The starting design is an 86-residue minibinder set against a carbohydrate-binding protein from Pseudomonas.

Target sequence: MSRNCYLLPLGFVLSAMLPAVADAGATWTYLYLEANFRCDNGVTAQGYSVYAVGNVPELGNWDTEKAVLLGSAAYPSWSGKIKFTKAKPGDVIEWKCIIRNEKPPYDVKTWQSGPDNQVTMTFSASLQTTGQF

Starting design: QSPTLRAEVNLGERASRATPDEALRLVERVLREVAARAEEPGQPIHVVIDFGEGLFLRYRSPDGVLTPEERAMVRDWLAEWKAANQ

Predicted starting complex, target first:
Amino acid sequence: MSRNCYLLPLGFVLSAMLPAVADAGATWTYLYLEANFRCDNGVTAQGYSVYAVGNVPELGNWDTEKAVLLGSAAYPSWSGKIKFTKAKPGDVIEWKCIIRNEKPPYDVKTWQSGPDNQVTMTFSASLQTTGQF
Amino acid sequence: QSPTLRAEVNLGERASRATPDEALRLVERVLREVAARAEEPGQPIHVVIDFGEGLFLRYRSPDGVLTPEERAMVRDWLAEWKAANQ
Repeated sequence: MSRNCYLLPLGFVLSAMLPAVADAGATWTYLYLEANFRCDNGVTAQGYSVYAVGNVPELGNWDTEKAVLLGSAAYPSWSGKIKFTKAKPGDVIEWKCIIRNEKPPYDVKTWQSGPDNQVTMTFSASLQTTGQF
Repeated sequence: QSPTLRAEVNLGERASRATPDEALRLVERVLREVAARAEEPGQPIHVVIDFGEGLFLRYRSPDGVLTPEERAMVRDWLAEWKAANQ
């Protein structure tokens, strides 16, 4: 869904959505860091996609059913921005690329081999971490 | 139910020149300004603030006000962010 944005005097970008569907109504405030995840050589059969799974809640705590789906726009490279609300600067995140069925999510075809990928979270607009099959 | 009013704001340049307390006040001003644009009482707002260097705040509430706990959390993150970028 596209957002409509306005520039404000303080450099703000404002958008308004006129809904047929309301949000769940929750109130929340959180900060997060973002990191770019990429998995290379993700050659998949129909129904399978590449996911990132790792040792933090945002990456499913190694539960492959809770892994984060990556995008295939640059197939066979898969990538996505992942938001980390609990990881802090200095935390080392361990993760791997997996090829997994979308349905059912327990059908894991392939794990990236070798040692876990690692990324140290930091304040960076361009933080990148890469794995490969 | 009223539509969510969404705003995306970049404060990195201004926050980088500010102390953590000043940056927190900028955040609070942004939230109030977005909330003031509500067309109906209770219209929820959803604000994303990009501080640069990979730090973001996401906020959803109808009133544009941080609780004391939320203020402390935001202040602490901003202090850590400022220290890392010095």

The binder's second strand pairs, backbone to backbone, with the target strand running from Trp28 to Glu34. Its third helix lies alongside, covering the target's Leu31, Leu33 and Phe123, while its first two helices touch the target's N-terminal stretch. Every structure and binding outcome here comes from computation, not experiment. Each candidate makes swaps in the current lead, initially the starting design, and is judged against it.

## Candidate 1

For the variant with serine in place of Phe56, isoleucine in place of Leu57 and glutamate in place of Arg58, the predicted strength of binding shrinks sharply. No reliable complex emerges. The original residues cover the target's Trp28, Tyr30, Leu31, Tyr32 and Glu34, although Arg58 sits near a like charge, the target's Lys83. With three simultaneous swaps, none can be singled out.

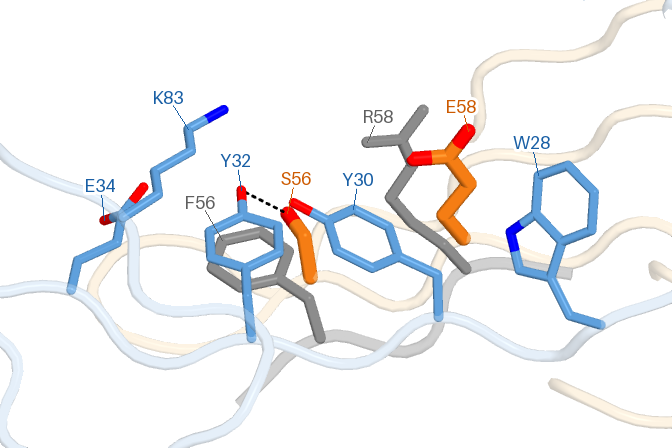
Glutamate in place of Arg58 and serine in place of Phe56, near the target's Tyr30, Tyr32 and Lys83, with old side chains gray, new ones orange and target residues blue. The close-ups each come from a single predicted structure, whose polar contacts are dashed; a bond that most other predictions lack is treated as absent in the text.

## Candidate 2

When you put methionine in place of Phe56, predicted affinity falls steeply, and the binder finds no dependable placement. Phe56 lies against the target's Tyr32 and Glu34 and shares backbone hydrogen bonding with Tyr32. Methionine is also hydrophobic, so this lone swap suggests that the flat, rigid ring matters.

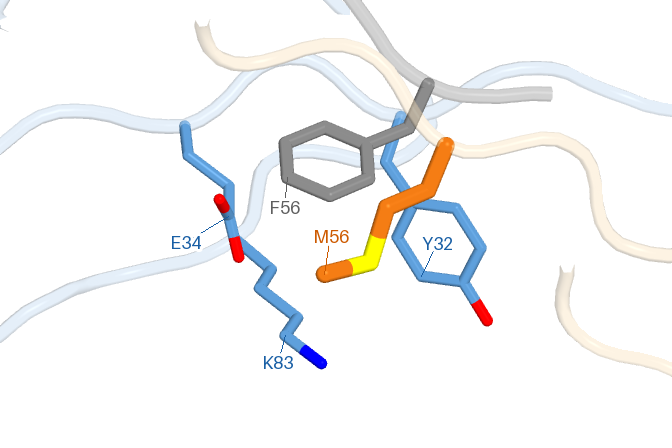
Methionine in place of Phe56, beside the target's Tyr32, Glu34 and Lys83.

## Candidate 3

Introducing glutamate in place of Arg29 and glutamine in place of Glu53 raises predicted affinity. In the second helix, Glu29 rests against the target's Leu10, which arginine only grazed. In the loop, Gln53 keeps the contact with the target's Phe123 and the backbone bond to Ser124. Closer packing or altered charge may help, but the swaps are not separated. Both carry forward in the new lead.

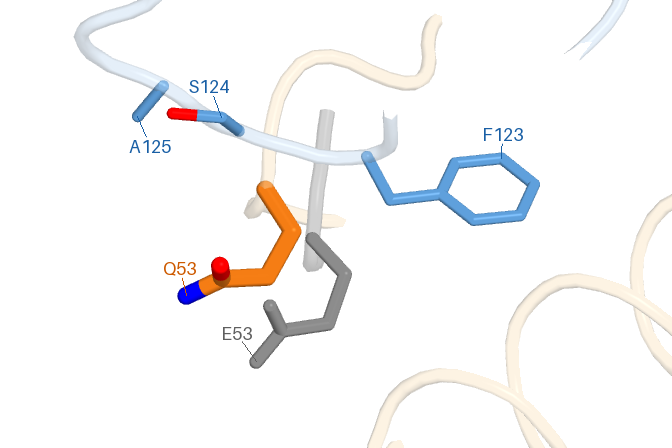
Glutamine in place of Glu53, by the target's Phe123, Ser124 and Ala125.

## Candidate 4

With methionine in place of Leu55, tyrosine in place of Leu57 and tyrosine in place of Asn85, the modelled interaction is badly undermined, leaving no trustworthy arrangement. Both leucines meet the target's Leu31, and Leu55 also reaches Leu33 and Phe123, whereas Asn85 has no steady partner. Reshaping this hydrophobic cluster is a plausible cause.

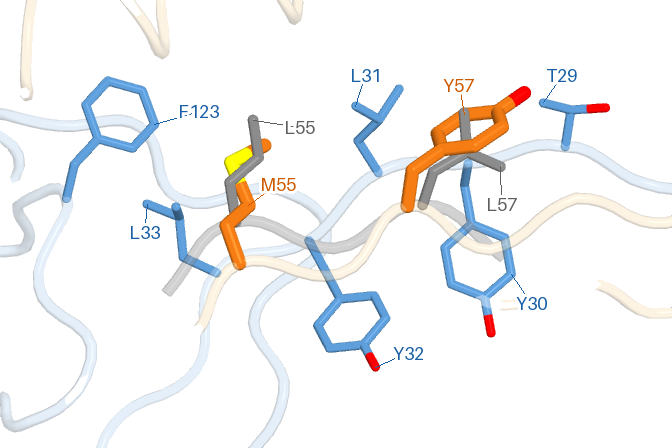
Methionine in place of Leu55 and tyrosine in place of Leu57, overlaid on the earlier pose near the target's Leu31, Leu33 and Phe123.

## Candidate 5

For the variant with isoleucine in place of Leu57 and histidine in place of Arg60, computed binding strength drops far, and the complex is unresolved. In the lead, Arg60 lies on the target's Trp28 and hydrogen-bonds to the backbone of Asp23 and Ala26. Histidine may be too short to do so, though isoleucine's branching could also disturb the fit against the target's Leu31.

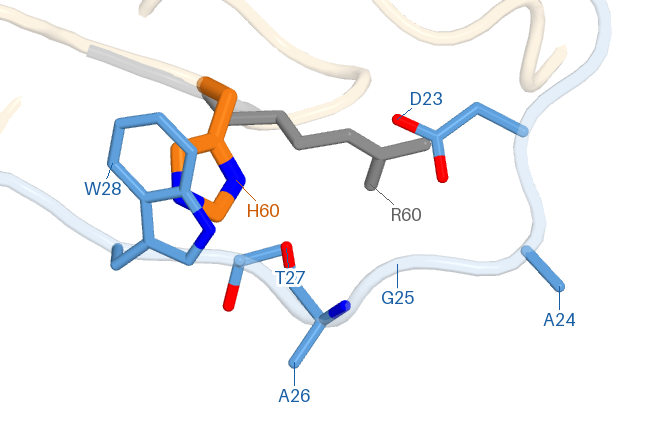
Histidine in place of Arg60, overlaid on the earlier pose beside the target's Asp23 to Trp28.

## Candidate 6

When you put tyrosine in place of Leu11 and isoleucine in place of Arg60, expected affinity plunges, with no convincing docking. Leu11, in the first helix, normally touches the target's Phe12. Isoleucine's side chain cannot donate the hydrogen bonds that arginine offers the target's loop, a likely cost, although the tyrosine may contribute.

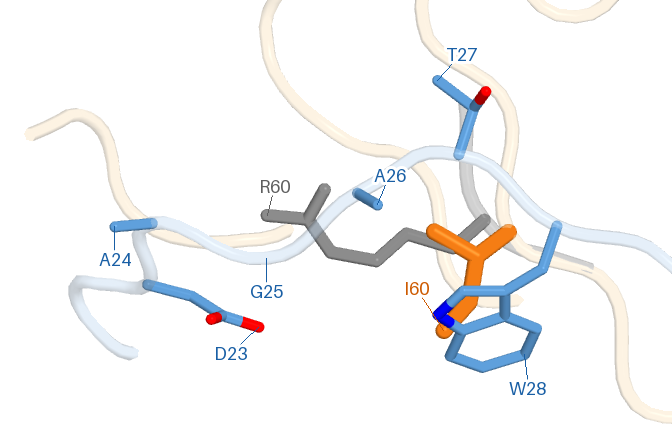
Isoleucine in place of Arg60, overlaid on the earlier pose near the target's Asp23, Ala26 and Trp28.

## Candidate 7

Introducing glutamine in place of Arg37 and isoleucine in place of Glu80 keeps predicted affinity about level. Position 37, in the second helix, trades glancing contact with the target's Tyr6, Leu7 and Leu8 for a brush with Met17. Ile80, in the third helix, retains the target's Phe123 but leaves Pro89. Neither swap is kept.

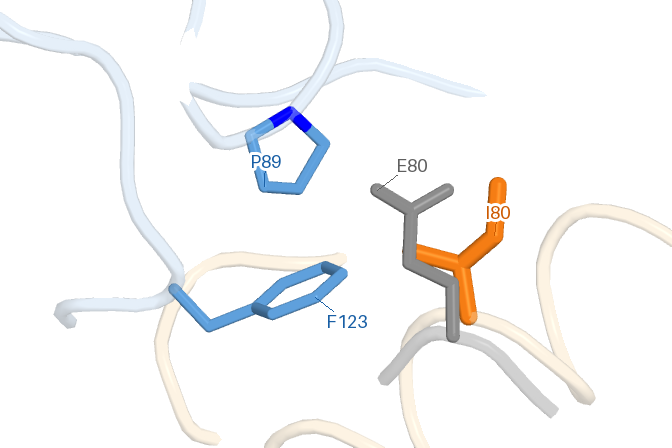
Isoleucine in place of Glu80, near the target's Pro89 and Phe123.

## Candidate 8

With isoleucine in place of Thr4 and arginine in place of Trp77, the predicted interaction is severely weakened, and no settled pose appears. Thr4 hardly reaches the target's Ala22, but Trp77 nestles among its Leu31, Leu33, Lys88, Pro89 and Phe123. Putting a positive charge into this largely nonpolar pocket, beside a lysine, is the likelier culprit.

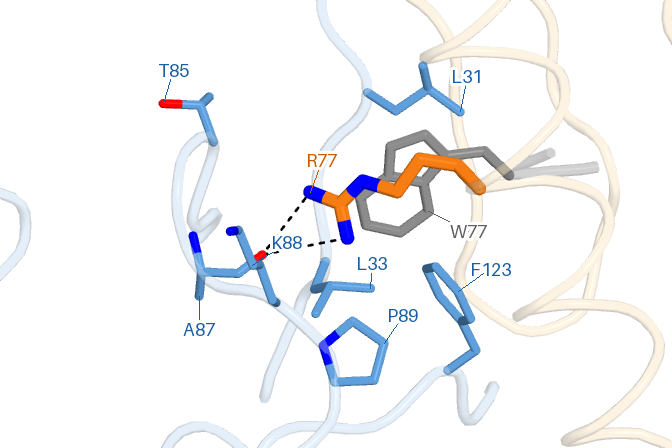
Arginine in place of Trp77, among the target's Leu31, Leu33, Lys88, Pro89 and Phe123.

## Candidate 9

For the variant with only isoleucine in place of Glu80, modelled binding strength persists essentially unchanged. Contact with the target's Phe123 again survives while that with Pro89 goes, and the binder's Arg60 loses its bond to the target's Asp23 backbone. Position 80 apparently needs no charge, yet hydrophobicity alone earns nothing. The current lead stands.

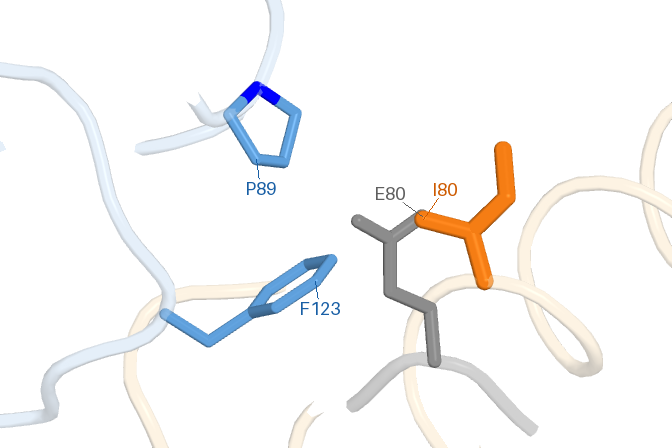
Isoleucine in place of Glu80, shown with the target's Pro89 and Phe123.

## Candidate 10

When you put glutamate in place of Phe56 and tyrosine in place of Arg58, predicted affinity falls heavily, and the binder's placement becomes uncertain. Glutamate removes the ring from the target's Tyr32 and would bring a negative charge near its Glu34. That fits the methionine result, but leaves open how tyrosine suits the target's Trp28 and Tyr30.

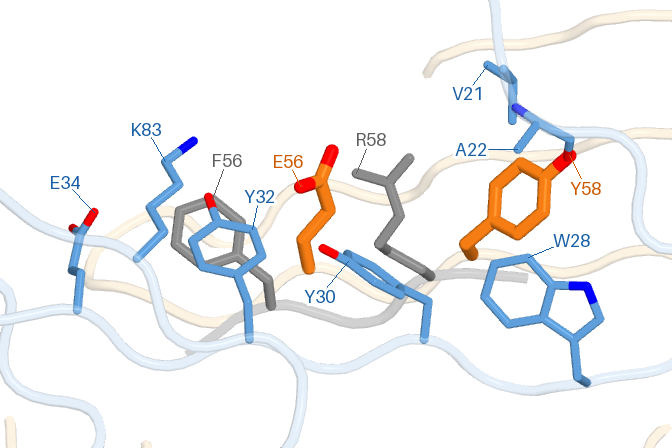
Tyrosine in place of Arg58 and glutamate in place of Phe56, near the target's Trp28, Tyr30, Tyr32 and Glu34.

## Candidate 11

Introducing arginine in place of Glu8, valine in place of Leu55 and phenylalanine in place of Leu66 greatly lowers computed affinity, yielding no credible complex. In the lead, Glu8 makes a backbone bond with the target's Ser15, and Leu66 skims its Thr29. Valine may be too short to span the target's Leu31, Leu33 and Phe123, though its effect is not isolated.

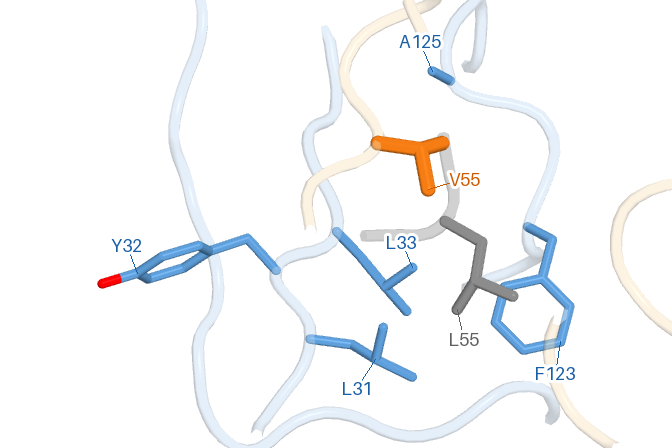
Valine in place of Leu55, facing the target's Leu31, Leu33 and Phe123.

## Candidate 12

With asparagine in place of Val9, alanine in place of Ser61 and leucine in place of Glu80, the predicted interaction is reinforced. Asn9 meets the target's Pro9, where valine grazed Val13 and Leu14. Ala61 stays on the target's Thr27, and Leu80 keeps Phe123 while exchanging Pro89 for Lys88.

The pose also shifts. The binder's Leu5 and Val30 now meet the target's Leu8, and Val34 its Tyr6, while Arg60 gives up the bond to its Asp23. The added nonpolar packing may explain the gain, which belongs to no single swap. All three enter the lead.

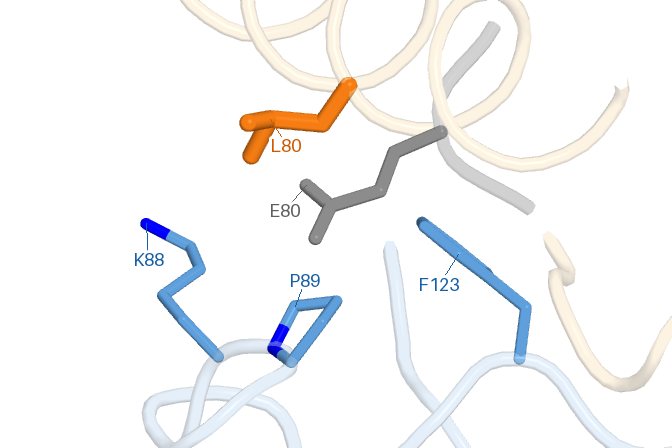
Leucine in place of Glu80, by the target's Lys88, Pro89 and Phe123.

## Candidate 13

For the variant with aspartate in place of Asn9, arginine in place of Glu70 and tyrosine in place of Leu80, predicted binding strength shrinks greatly. Positions 9 and 80 keep their partners. Arg70, in the third helix, hydrogen-bonds to the target's Thr27 and touches Trp28, but loses glutamate's bond to Thr29. The binder's Val48 also loses its backbone pairing with the target's Leu8. These losses may outweigh the new bonds.

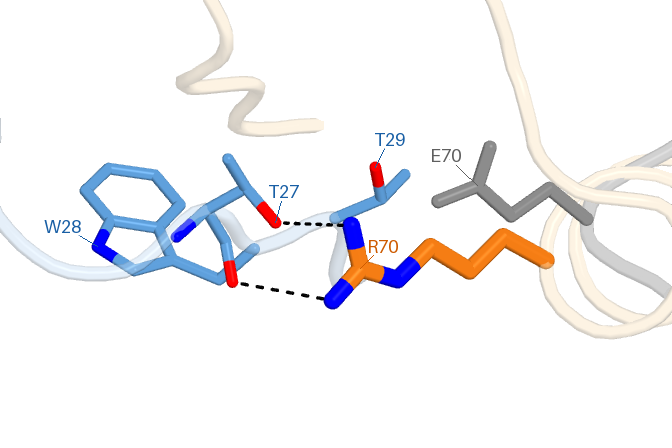
Arginine in place of Glu70, beside the target's Thr27, Trp28 and Thr29.

## Candidate 14

When you put glutamate in place of Arg58, predicted affinity rises markedly. Where arginine faced a like charge, glutamate forms a salt bridge with the target's Lys83. It also adds a hydrogen bond to Tyr30 and keeps the backbone pairing there. Packing against the target's Trp28 and Tyr32 disappears, along with some elsewhere, so complementary charge seems to outweigh coverage.

This becomes the current lead. The same swap appeared in the first candidate, where its companions probably masked the benefit.

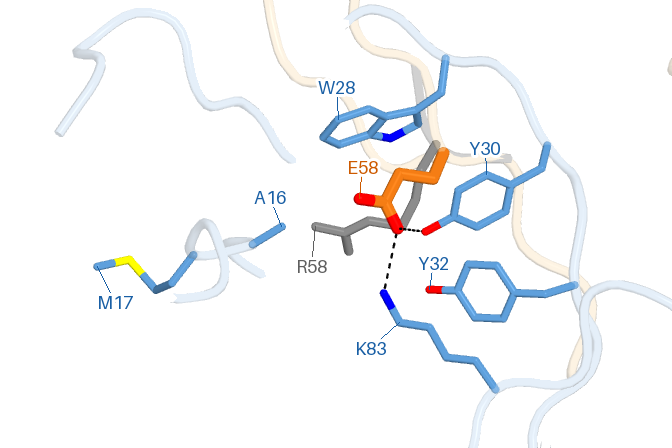
Glutamate in place of Arg58, near the target's Trp28, Tyr30, Tyr32 and Lys83.

## Candidate 15

Introducing tryptophan in place of Gly54 and asparagine in place of Arg60 sharply lowers expected affinity, and no firm pose remains. Gly54 sits in a loop skirting the target's Tyr32 to Glu34, where a bulky ring may not fit. Asparagine probably lacks the reach for arginine's present bonds to the backbone of the target's Ala24 and Ala26. Either could be responsible.

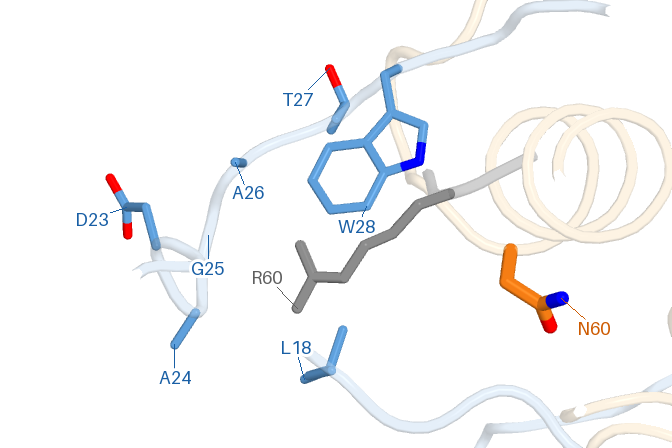
Asparagine in place of Arg60, overlaid on the earlier pose near the target's Ala24, Ala26 and Trp28.

## Candidate 16

With leucine in place of Ile45, isoleucine in place of Leu57 and leucine in place of Tyr59, the computed interaction is deeply undermined. Ile57 keeps the target's Leu31 and adds Thr29, which Leu59 still touches. However, position 45, in the first strand, lets go of the target's Asn4. The binder's Glu39 and Glu40 lose their bonds to that residue, and Val34 leaves the target's Tyr6. A loosened hold on the N-terminus may outweigh the packing gained along the second strand.

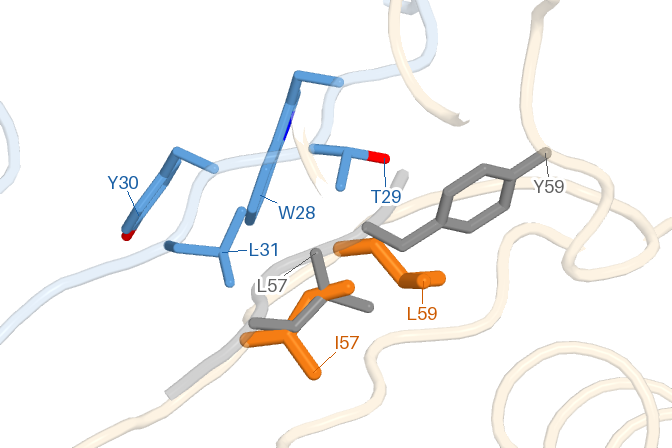
Isoleucine in place of Leu57 and leucine in place of Tyr59, against the target's Trp28 to Leu31.

## The resulting design

Candidate 14 is the best overall, with a confidently modelled interface and far better predicted binding than the start. It carries Asn9, Glu29, Gln53, Glu58, Ala61 and Leu80.

Final sequence: QSPTLRAENNLGERASRATPDEALRLVEEVLREVAARAEEPGQPIHVVIDFGQGLFLEYRAPDGVLTPEERAMVRDWLALWKAANQ

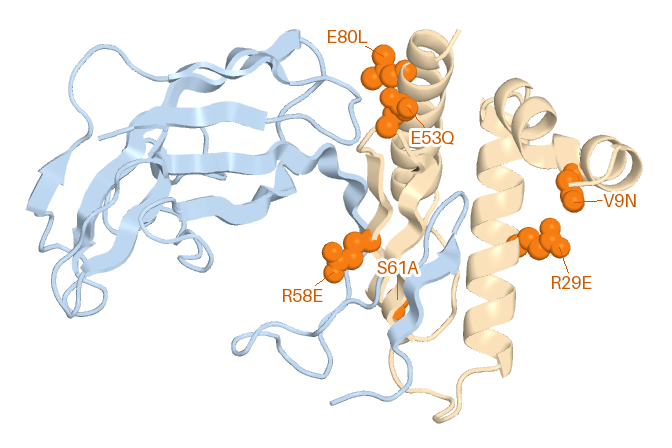
The final complex, with the target pale blue, the binder pale orange and side chains that differ from the start as orange spheres.

The predictions favor a binder that pairs strands with the target in two places: its second strand along the target's Trp28 to Tyr32, and its first along Asn4 to Leu8. The latter is supported by the binder's Val30 and Val34, and by salt bridges from Glu39 and Glu40 to the target's Arg3.

The clearest preferences, each from a lone swap, are an aromatic ring at binder position 56, against the target's Tyr32, and an acid at 58, opposite its Lys83. Combined swaps suggest keeping Leu55, Leu57 and Trp77 on the target's hydrophobic patch around Leu31 and Phe123, long hydrogen-bonding Arg60 at its loop, and Glu70 at its Thr29. Position 80 is more tolerant. The predictions argue against positive charge facing Lys83, charge in the tryptophan pocket, and new contacts bought at the expense of the hold on the target's N-terminus.